The starting design was a nanobody against Gar1, an H/ACA RNA-protein complex protein from Fervidicoccus fontis, and lay with its CDR3 along the target's N-terminal strand. All structures and binding outcomes here were predicted, not measured.

Target sequence: MVKVLLKKLGVIEKVATNNLLLVKITDSKNIPNIGNRVLLPDFRGFGKVMDVIGNVNNPYAVIKPFKKEEDLSKYIGQVLLVDERTFTSRKKK

Starting nanobody: QVQLVESGGGLVQAGGSLRLSCAASGRTSGIIWSGWFRQAPGKEREFVAVVSRSGRSIDYAHSVKGRFTISRDNAKNTVYLQMNSLKPEDTAVYYCAVLVDLNDNYLELYWGQGTQVTVSS

Computed backbone of the complex, before any changes:
Amino acid sequence: MVKVLLKKLGVIEKVATNNLLLVKITDSKNIPNIGNRVLLPDFRGFGKVMDVIGNVNNPYAVIKPFKKEEDLSKYIGQVLLVDERTFTSRKKK
Amino acid sequence: QVQLVESGGGLVQAGGSLRLSCAASGRTSGIIWSGWFRQAPGKEREFVAVVSRSGRSIDYAHSVKGRFTISRDNAKNTVYLQMNSLKPEDTAVYYCAVLVDLNDNYLELYWGQGTQVTVSS
């Protein structure tokens, strides 16, 4: 039996320009690192965190999907997940 | 903890059918998504089908739409993959997976051991 711990990043709230999505971060005290990989509920890699924006109480992750798609609106309302093994502190010292 | 047991794999001729089963046991009340993935030798594991706990959300890989059907029996905590019109390119190890809601911040992803499907021409 193989078990993998996944962290809930948040809900996809808005489609942005340039093939990007805005995700409302569920746990504002646990901000993902830029470059963290994210998954859809179908357990596959979906994309990566490009930036974190907004204020300390209402942060948003800017997500770039790996696959370019013409209509990203179908993802609005879905929860994105972060692999716990890749959800780590910044590498900077 | 959740345990997964896949069954139903085997050798079948092209055009044939197989039905895979994935029986879940243990703390199954937290399962929110169940799905099937497959991995051919030398390739990455790929998505095949997924179904939500309610059964209202279902999705398929493009390569299997119209040929495969995912379904679930909540009383038996079992998820099925009915595979029709099988092709040699469907040859792979098929893995059951479940996503379990653990708490407000985390989920757990469980994988089964896999069952071999071989489609001969």

Numbering runs sequentially along each chain, not by an antibody scheme. The binder's Asn105, Leu107, Leu109 and Trp111 made backbone hydrogen bonds with the target's Lys8, Leu6, Val4 and Val2, respectively. The binder's Trp33, Phe37, Phe47, Ala97 and Leu99 gathered around the target's Pro41–Arg44 loop. Each trial altered the baseline, the best design up to that point, and substitutions always refer to binder residues.

The first trial was Gly35Ala/Leu99Ile/Leu107Phe. Gly35 had no steady contact, Leu99 touched the target's Phe43 and Leu81, and Leu107 lay against its Lys8. The variant was predicted to bind about as well as the baseline and was not kept. Ala35 reached Phe43, Ile99 traded Leu81 for Leu6, and Phe107 met Leu81, so gains and losses may have cancelled.

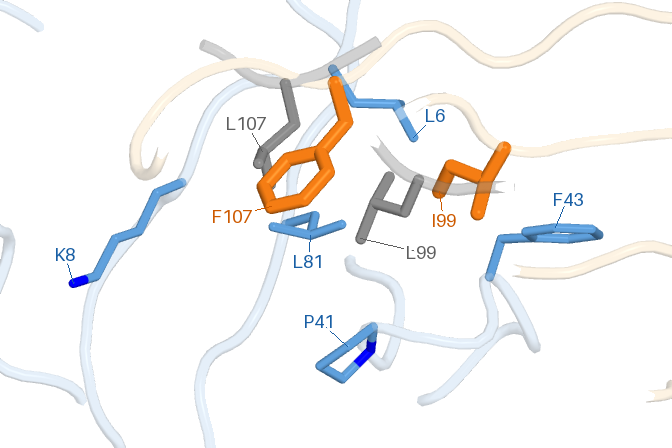
Leu107Phe and Leu99Ile near the target's Leu6, Lys8, Pro41, Phe43 and Leu81, with old side chains gray, new ones orange and target residues blue. Throughout, dashed lines are the polar contacts of just the one model drawn; the text counts only contacts that most of the models share.

Leu99Asp/Asp104Ile/Tyr106Lys replaced the leucine on the target's Phe43 and Leu81, an aspartate grazing its Lys8, and a tyrosine on its Leu5 and Lys7. With these substitutions, the complex was expected to be far less stable. No reliable pose emerged, but a charge in a hydrophobic patch and a lysine beside Lys7 were plausible liabilities.

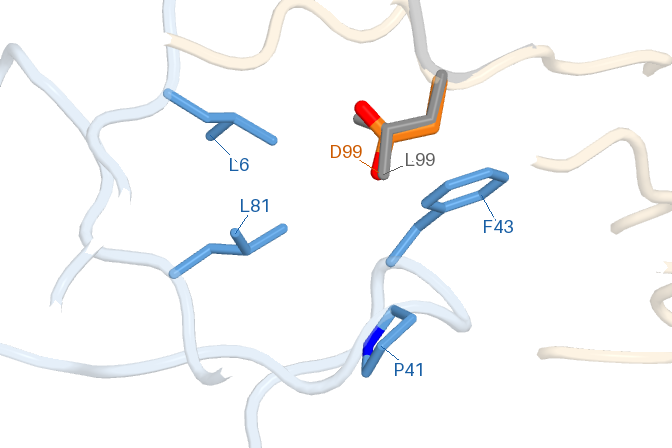
Leu99Asp laid onto the earlier pose, with the target's Leu6, Pro41, Phe43 and Leu81.

Asn103Asp/Leu109Tyr changed a residue hydrogen-bonded to the target's Lys8 and one nestled against its Leu6 and Phe43. The predicted call was worse. The binder could not be placed with confidence, leaving the cause unclear.

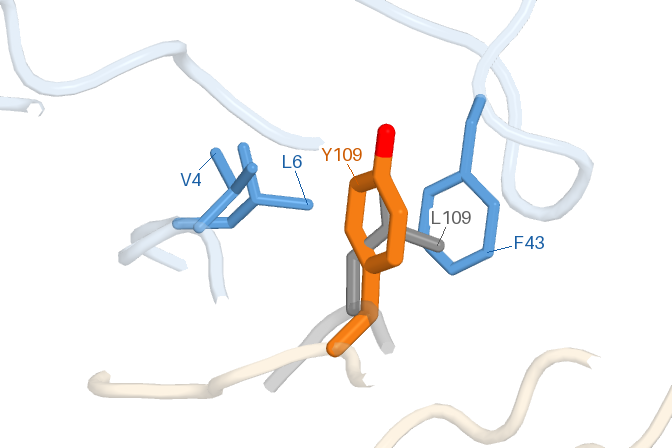
Leu109Tyr with the target's Val4, Leu6 and Phe43.

Leu107Phe was then tried alone, again replacing the leucine against the target's Lys8. Its computed binding was far stronger, and it became the baseline. Phe107 kept the backbone bond to Leu6 and rested on Leu81, probably covering that hydrophobic surface better. The binder's Trp33 gained a hydrogen bond to the Pro41 backbone, while its Asp101 lost a salt bridge to Lys8. Gly35Ala, Leu99Ile or both had apparently offset this benefit in the first trial.

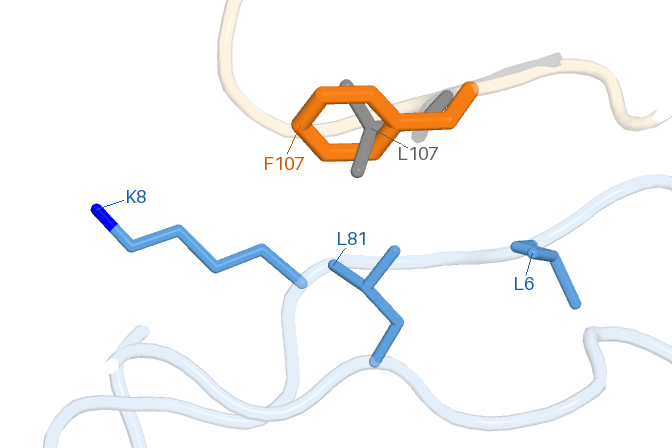
Leu107Phe with the target's Leu6, Lys8 and Leu81.

Asn105Leu altered a residue held by its backbone to the target's Lys8. Swapped into the baseline, it left predicted binding about the same and was set aside. Leu105 kept that bond and added contact with Lys7, evidently too little to matter here.

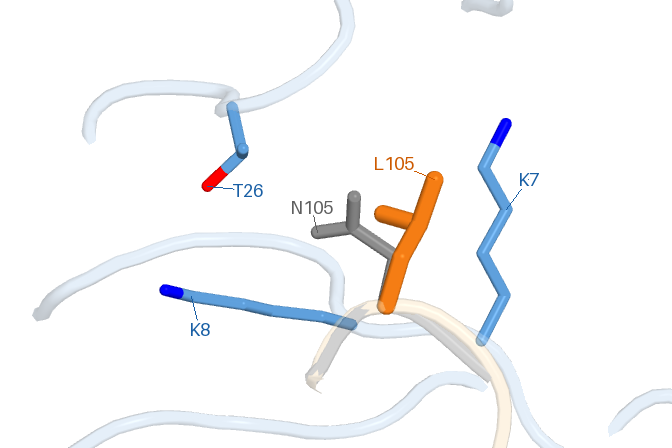
Asn105Leu with the target's Lys7, Lys8 and Thr26.

Asn105Gln/Leu109Trp changed the same backbone partner of Lys8 and the leucine on the target's Leu6 and Phe43. The variant was predicted to bind less tightly. Both new residues kept the old contacts, but the binder's Glu108 and Tyr110 stopped resting on Lys3 and Met1, and Trp33 lost its hydrogen bond. Tryptophan's bulk may have displaced its neighbors.

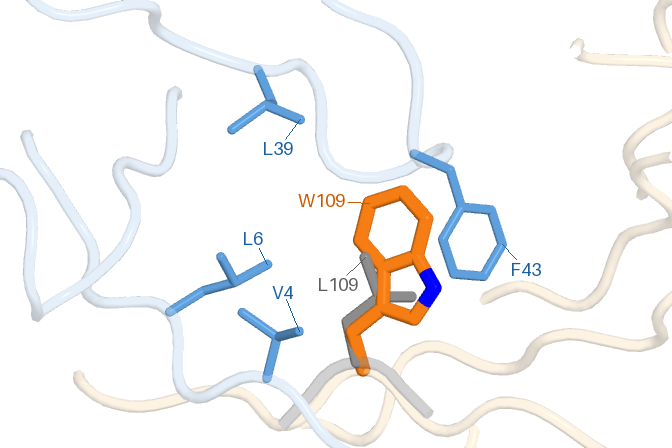
Leu109Trp with the target's Val4, Leu6, Leu39 and Phe43.

Val98Ile enlarged a residue that only brushed the target's Phe43. The complex was expected to be about as stable as before, so the baseline stood. Ile98 remained just as peripheral, although the binder's Tyr106 picked up the target's Glu84.

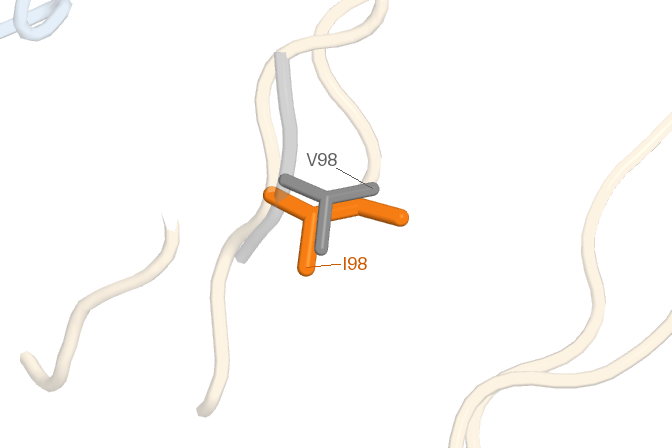
Val98Ile, with no target residue close enough to be drawn.

Leu99Phe/Asp104Glu enlarged the leucine on the target's Phe43 and the aspartate near its Lys8. The computed verdict was far worse. Phe99 shifted to Leu6 and Pro41, Glu104 made only glancing contacts, and Trp33 lost its hydrogen bond. The ring may have fitted poorly beside Phe43, and restoring the Asp101–Lys8 salt bridge did not compensate.

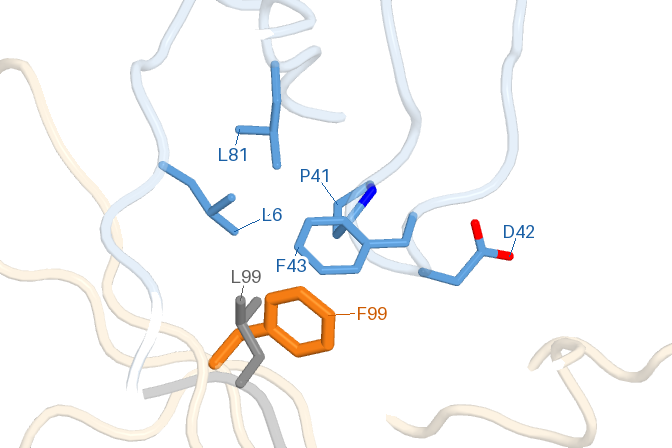
Leu99Phe with the target's Leu6, Pro41, Asp42, Phe43 and Leu81.

Trp33Leu/Asp59Ser/Leu109Asn replaced the ring on the target's Pro41, Asp42 and Phe43, an aspartate now salt-bridged to its Arg44, and the leucine on its Leu6 and Phe43. Modelled binding was far weaker. No trustworthy pose resulted, though shrinking three contact residues at once could have removed too much support.

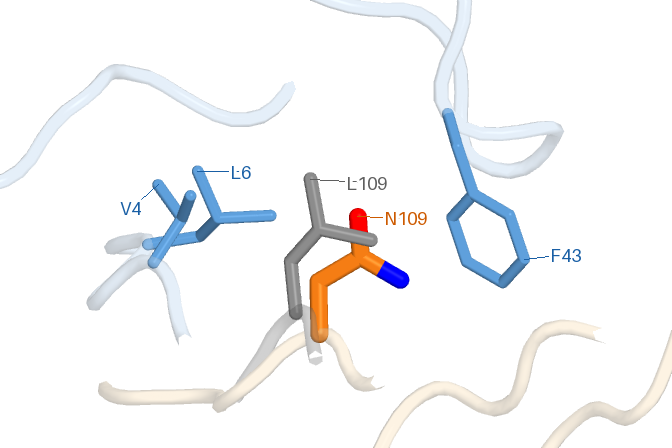
Leu109Asn with the target's Val4, Leu6 and Phe43.

Val50His changed a CDR2 residue lying against the target's Asp42 and Phe43. This substitution impaired predicted binding. His50 touched Asp42 and Arg44 but not Phe43, and the binder's Asp59 lost its close packing on Arg44. A small hydrophobic side chain seemed to suit this space better.

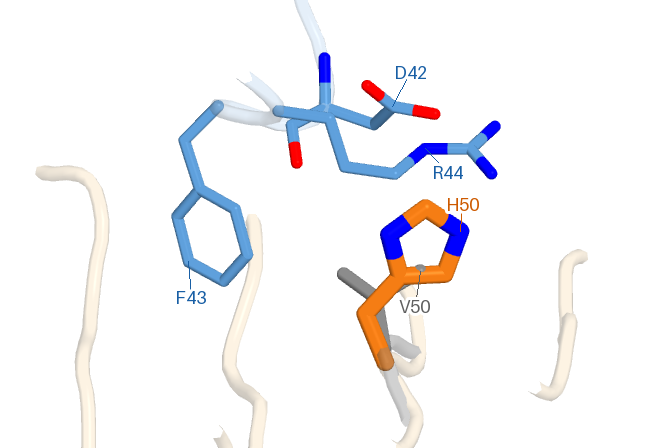
Val50His with the target's Asp42, Phe43 and Arg44.

Asp59Asn/Leu109Pro/Tyr110Arg altered the salt-bridge partner of the target's Arg44, the leucine backbone-bonded to its Val4, and the tyrosine on its Met1 and Lys3. The variant was predicted to bind far less tightly. The salt bridge vanished, Arg110 found no steady partner, and the backbone bonds at binder positions 109 and 111 were lost. Proline lacks an amide hydrogen, which probably disrupted the strand pairing.

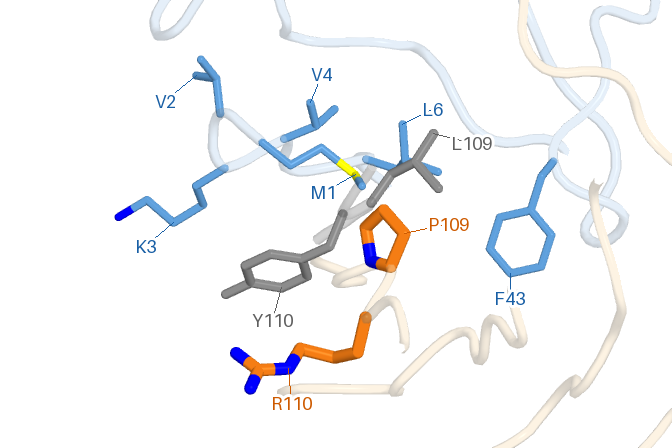
Leu109Pro and Tyr110Arg with the target's Met1 to Val4, Leu6 and Phe43.

Leu99Ile/Asp104Asn/Tyr106Val changed residues on the target's Phe43, near its Lys8, and across its Leu5 and Lys7. The resulting complex was expected to be less stable. Ile99 and Asn104 behaved much like their predecessors, whereas Val106 only skimmed the strand, suggesting that tyrosine's reach was useful.

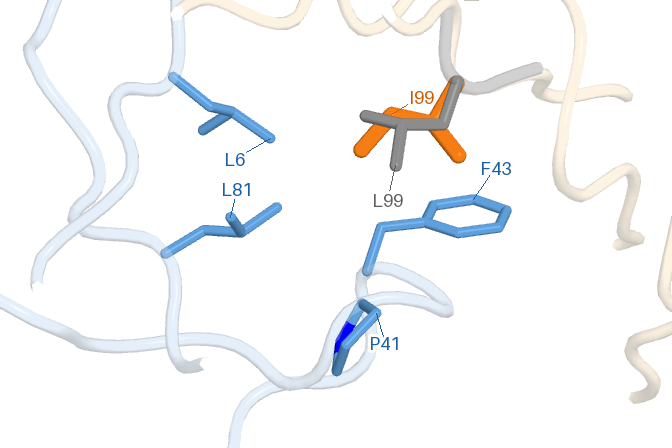
Leu99Ile with the target's Leu6, Pro41, Phe43 and Leu81.

Trp33Asn/Asp59Gln/Leu109Tyr replaced the ring on the target's loop, the partner of its Arg44, and the leucine on its Leu6 and Phe43. The prediction was worse. Asn33 kept the hydrogen bond to Pro41 but covered less of the loop, and Gln59 could not form the salt bridge. These losses may have outweighed a new hydrogen bond from Tyr109 to the Phe43 backbone.

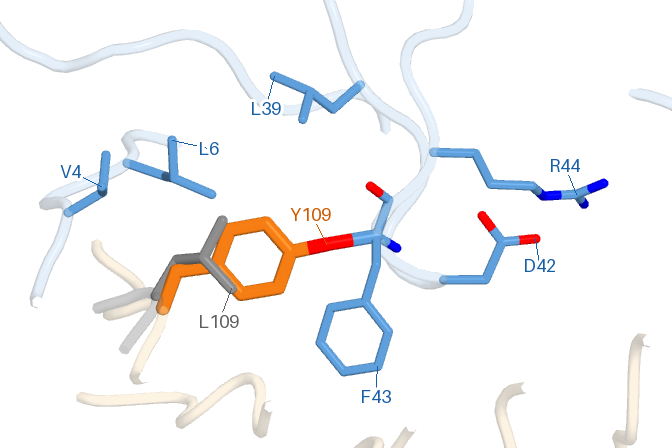
Leu109Tyr with the target's Val4, Leu6, Leu39 and Asp42 to Arg44.

Trp33Phe/Leu109Gln/Tyr110Asn changed that ring and leucine again, plus the tyrosine on the target's Met1 and Lys3. Computed binding was stronger, and the variant became the baseline. Phe33 covered Pro41 to Phe43 without the hydrogen bond, and Gln109 preserved leucine's contacts. Asn110 and the backbone of the binder's Val2 both hydrogen-bonded to Lys3. These bonds may have helped, but no single substitution could be credited.

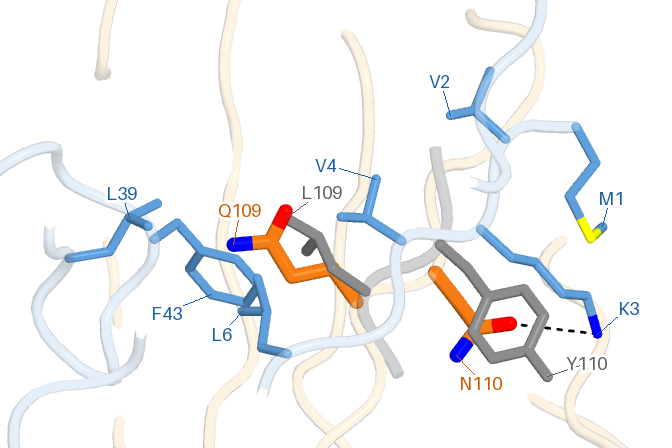
Leu109Gln and Tyr110Asn with the target's Met1 to Val4, Leu6, Leu39 and Phe43.

Phe33Gly/Tyr106His removed the ring on the target's loop and changed the one on its Leu5 and Lys7. Introduced together, they weakened predicted binding. Both new residues made only faint contacts, so lost packing was the likely cause.

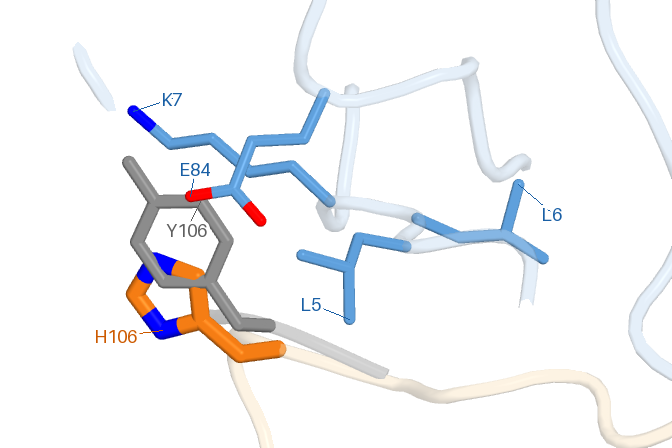
Tyr106His with the target's Leu5, Leu6, Lys7 and Glu84.

Asp104Pro/Gln109Leu changed the residue grazing the target's Lys8 and the glutamine on its Leu6 and Phe43. The variant was predicted to bind far less tightly. Leu109 made the same contacts as glutamine and Pro104 stayed peripheral, but the binder's Leu99 lost Leu81 and its Tyr106 lost Leu5. Since leucine had served in earlier baselines, proline distorting CDR3 was the likelier explanation.

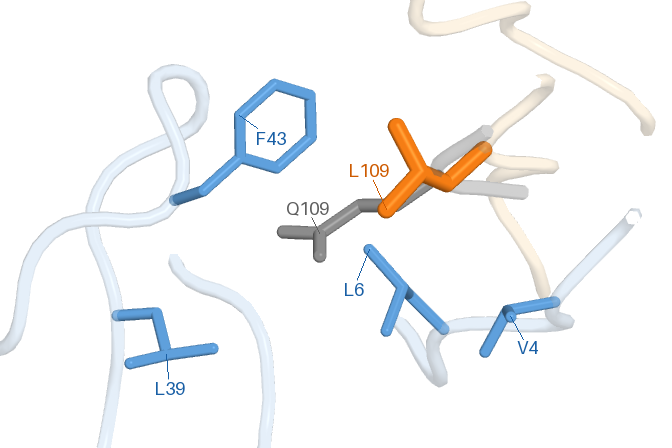
Gln109Leu with the target's Val4, Leu6, Leu39 and Phe43.

Val98Ile/Asn105Leu combined substitutions at the residue brushing the target's Phe43 and the one backbone-bonded to its Lys8. With both, the complex was expected to be more stable, and they were kept. Leu105 again lay along Lys7, Ile98 stayed marginal, and the binder's Leu4 reached Met1. Each had been neutral alone on an earlier baseline, so small gains may have added up or depended on the intervening substitutions.

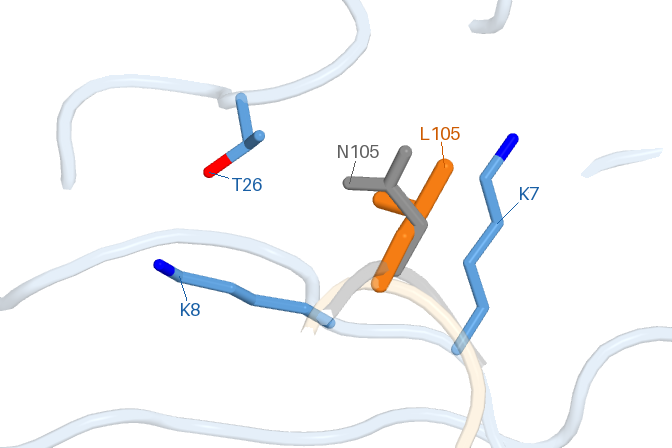
Asn105Leu with the target's Lys7, Lys8 and Thr26.

The best design overall carried Trp33Phe/Val98Ile/Asn105Leu/Leu107Phe/Leu109Gln/Tyr110Asn. It had a confidently modelled interface and was predicted to bind far better than the starting design.

Final nanobody: QVQLVESGGGLVQAGGSLRLSCAASGRTSGIIFSGWFRQAPGKEREFVAVVSRSGRSIDYAHSVKGRFTISRDNAKNTVYLQMNSLKPEDTAVYYCAILVDLNDLYFEQNWGQGTQVTVSS

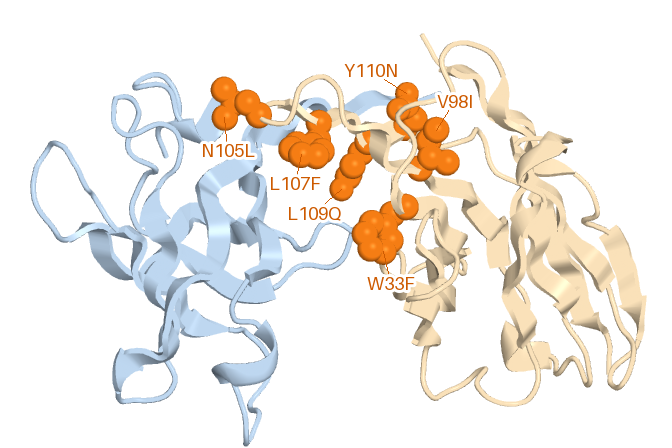
The final complex, with the target pale blue, the binder pale orange and side chains that differ from the start as orange spheres.

The predictions favored a binder whose positions 105, 107, 109 and 111 paired backbone to backbone with the target's N-terminal strand. The clearest side-chain preference was phenylalanine at 107, against the target's Leu81. Around the target's Phe43, they favored an aromatic ring at 33, valine at 50, leucine at 99, and glutamine or leucine at 109, with Asp59 pairing with Arg44 nearby. Along the strand, the binder's Leu105 and Tyr106 covered Lys7, while its Glu108 and Asn110 engaged Lys3.

The predictions disfavored histidine at 50 and, with less certainty because they came in combinations, proline at 104 or 109, aspartate or phenylalanine at 99, large rings or asparagine at 109, small residues at 33 or 106, and loss of the aspartate at 59 or 104.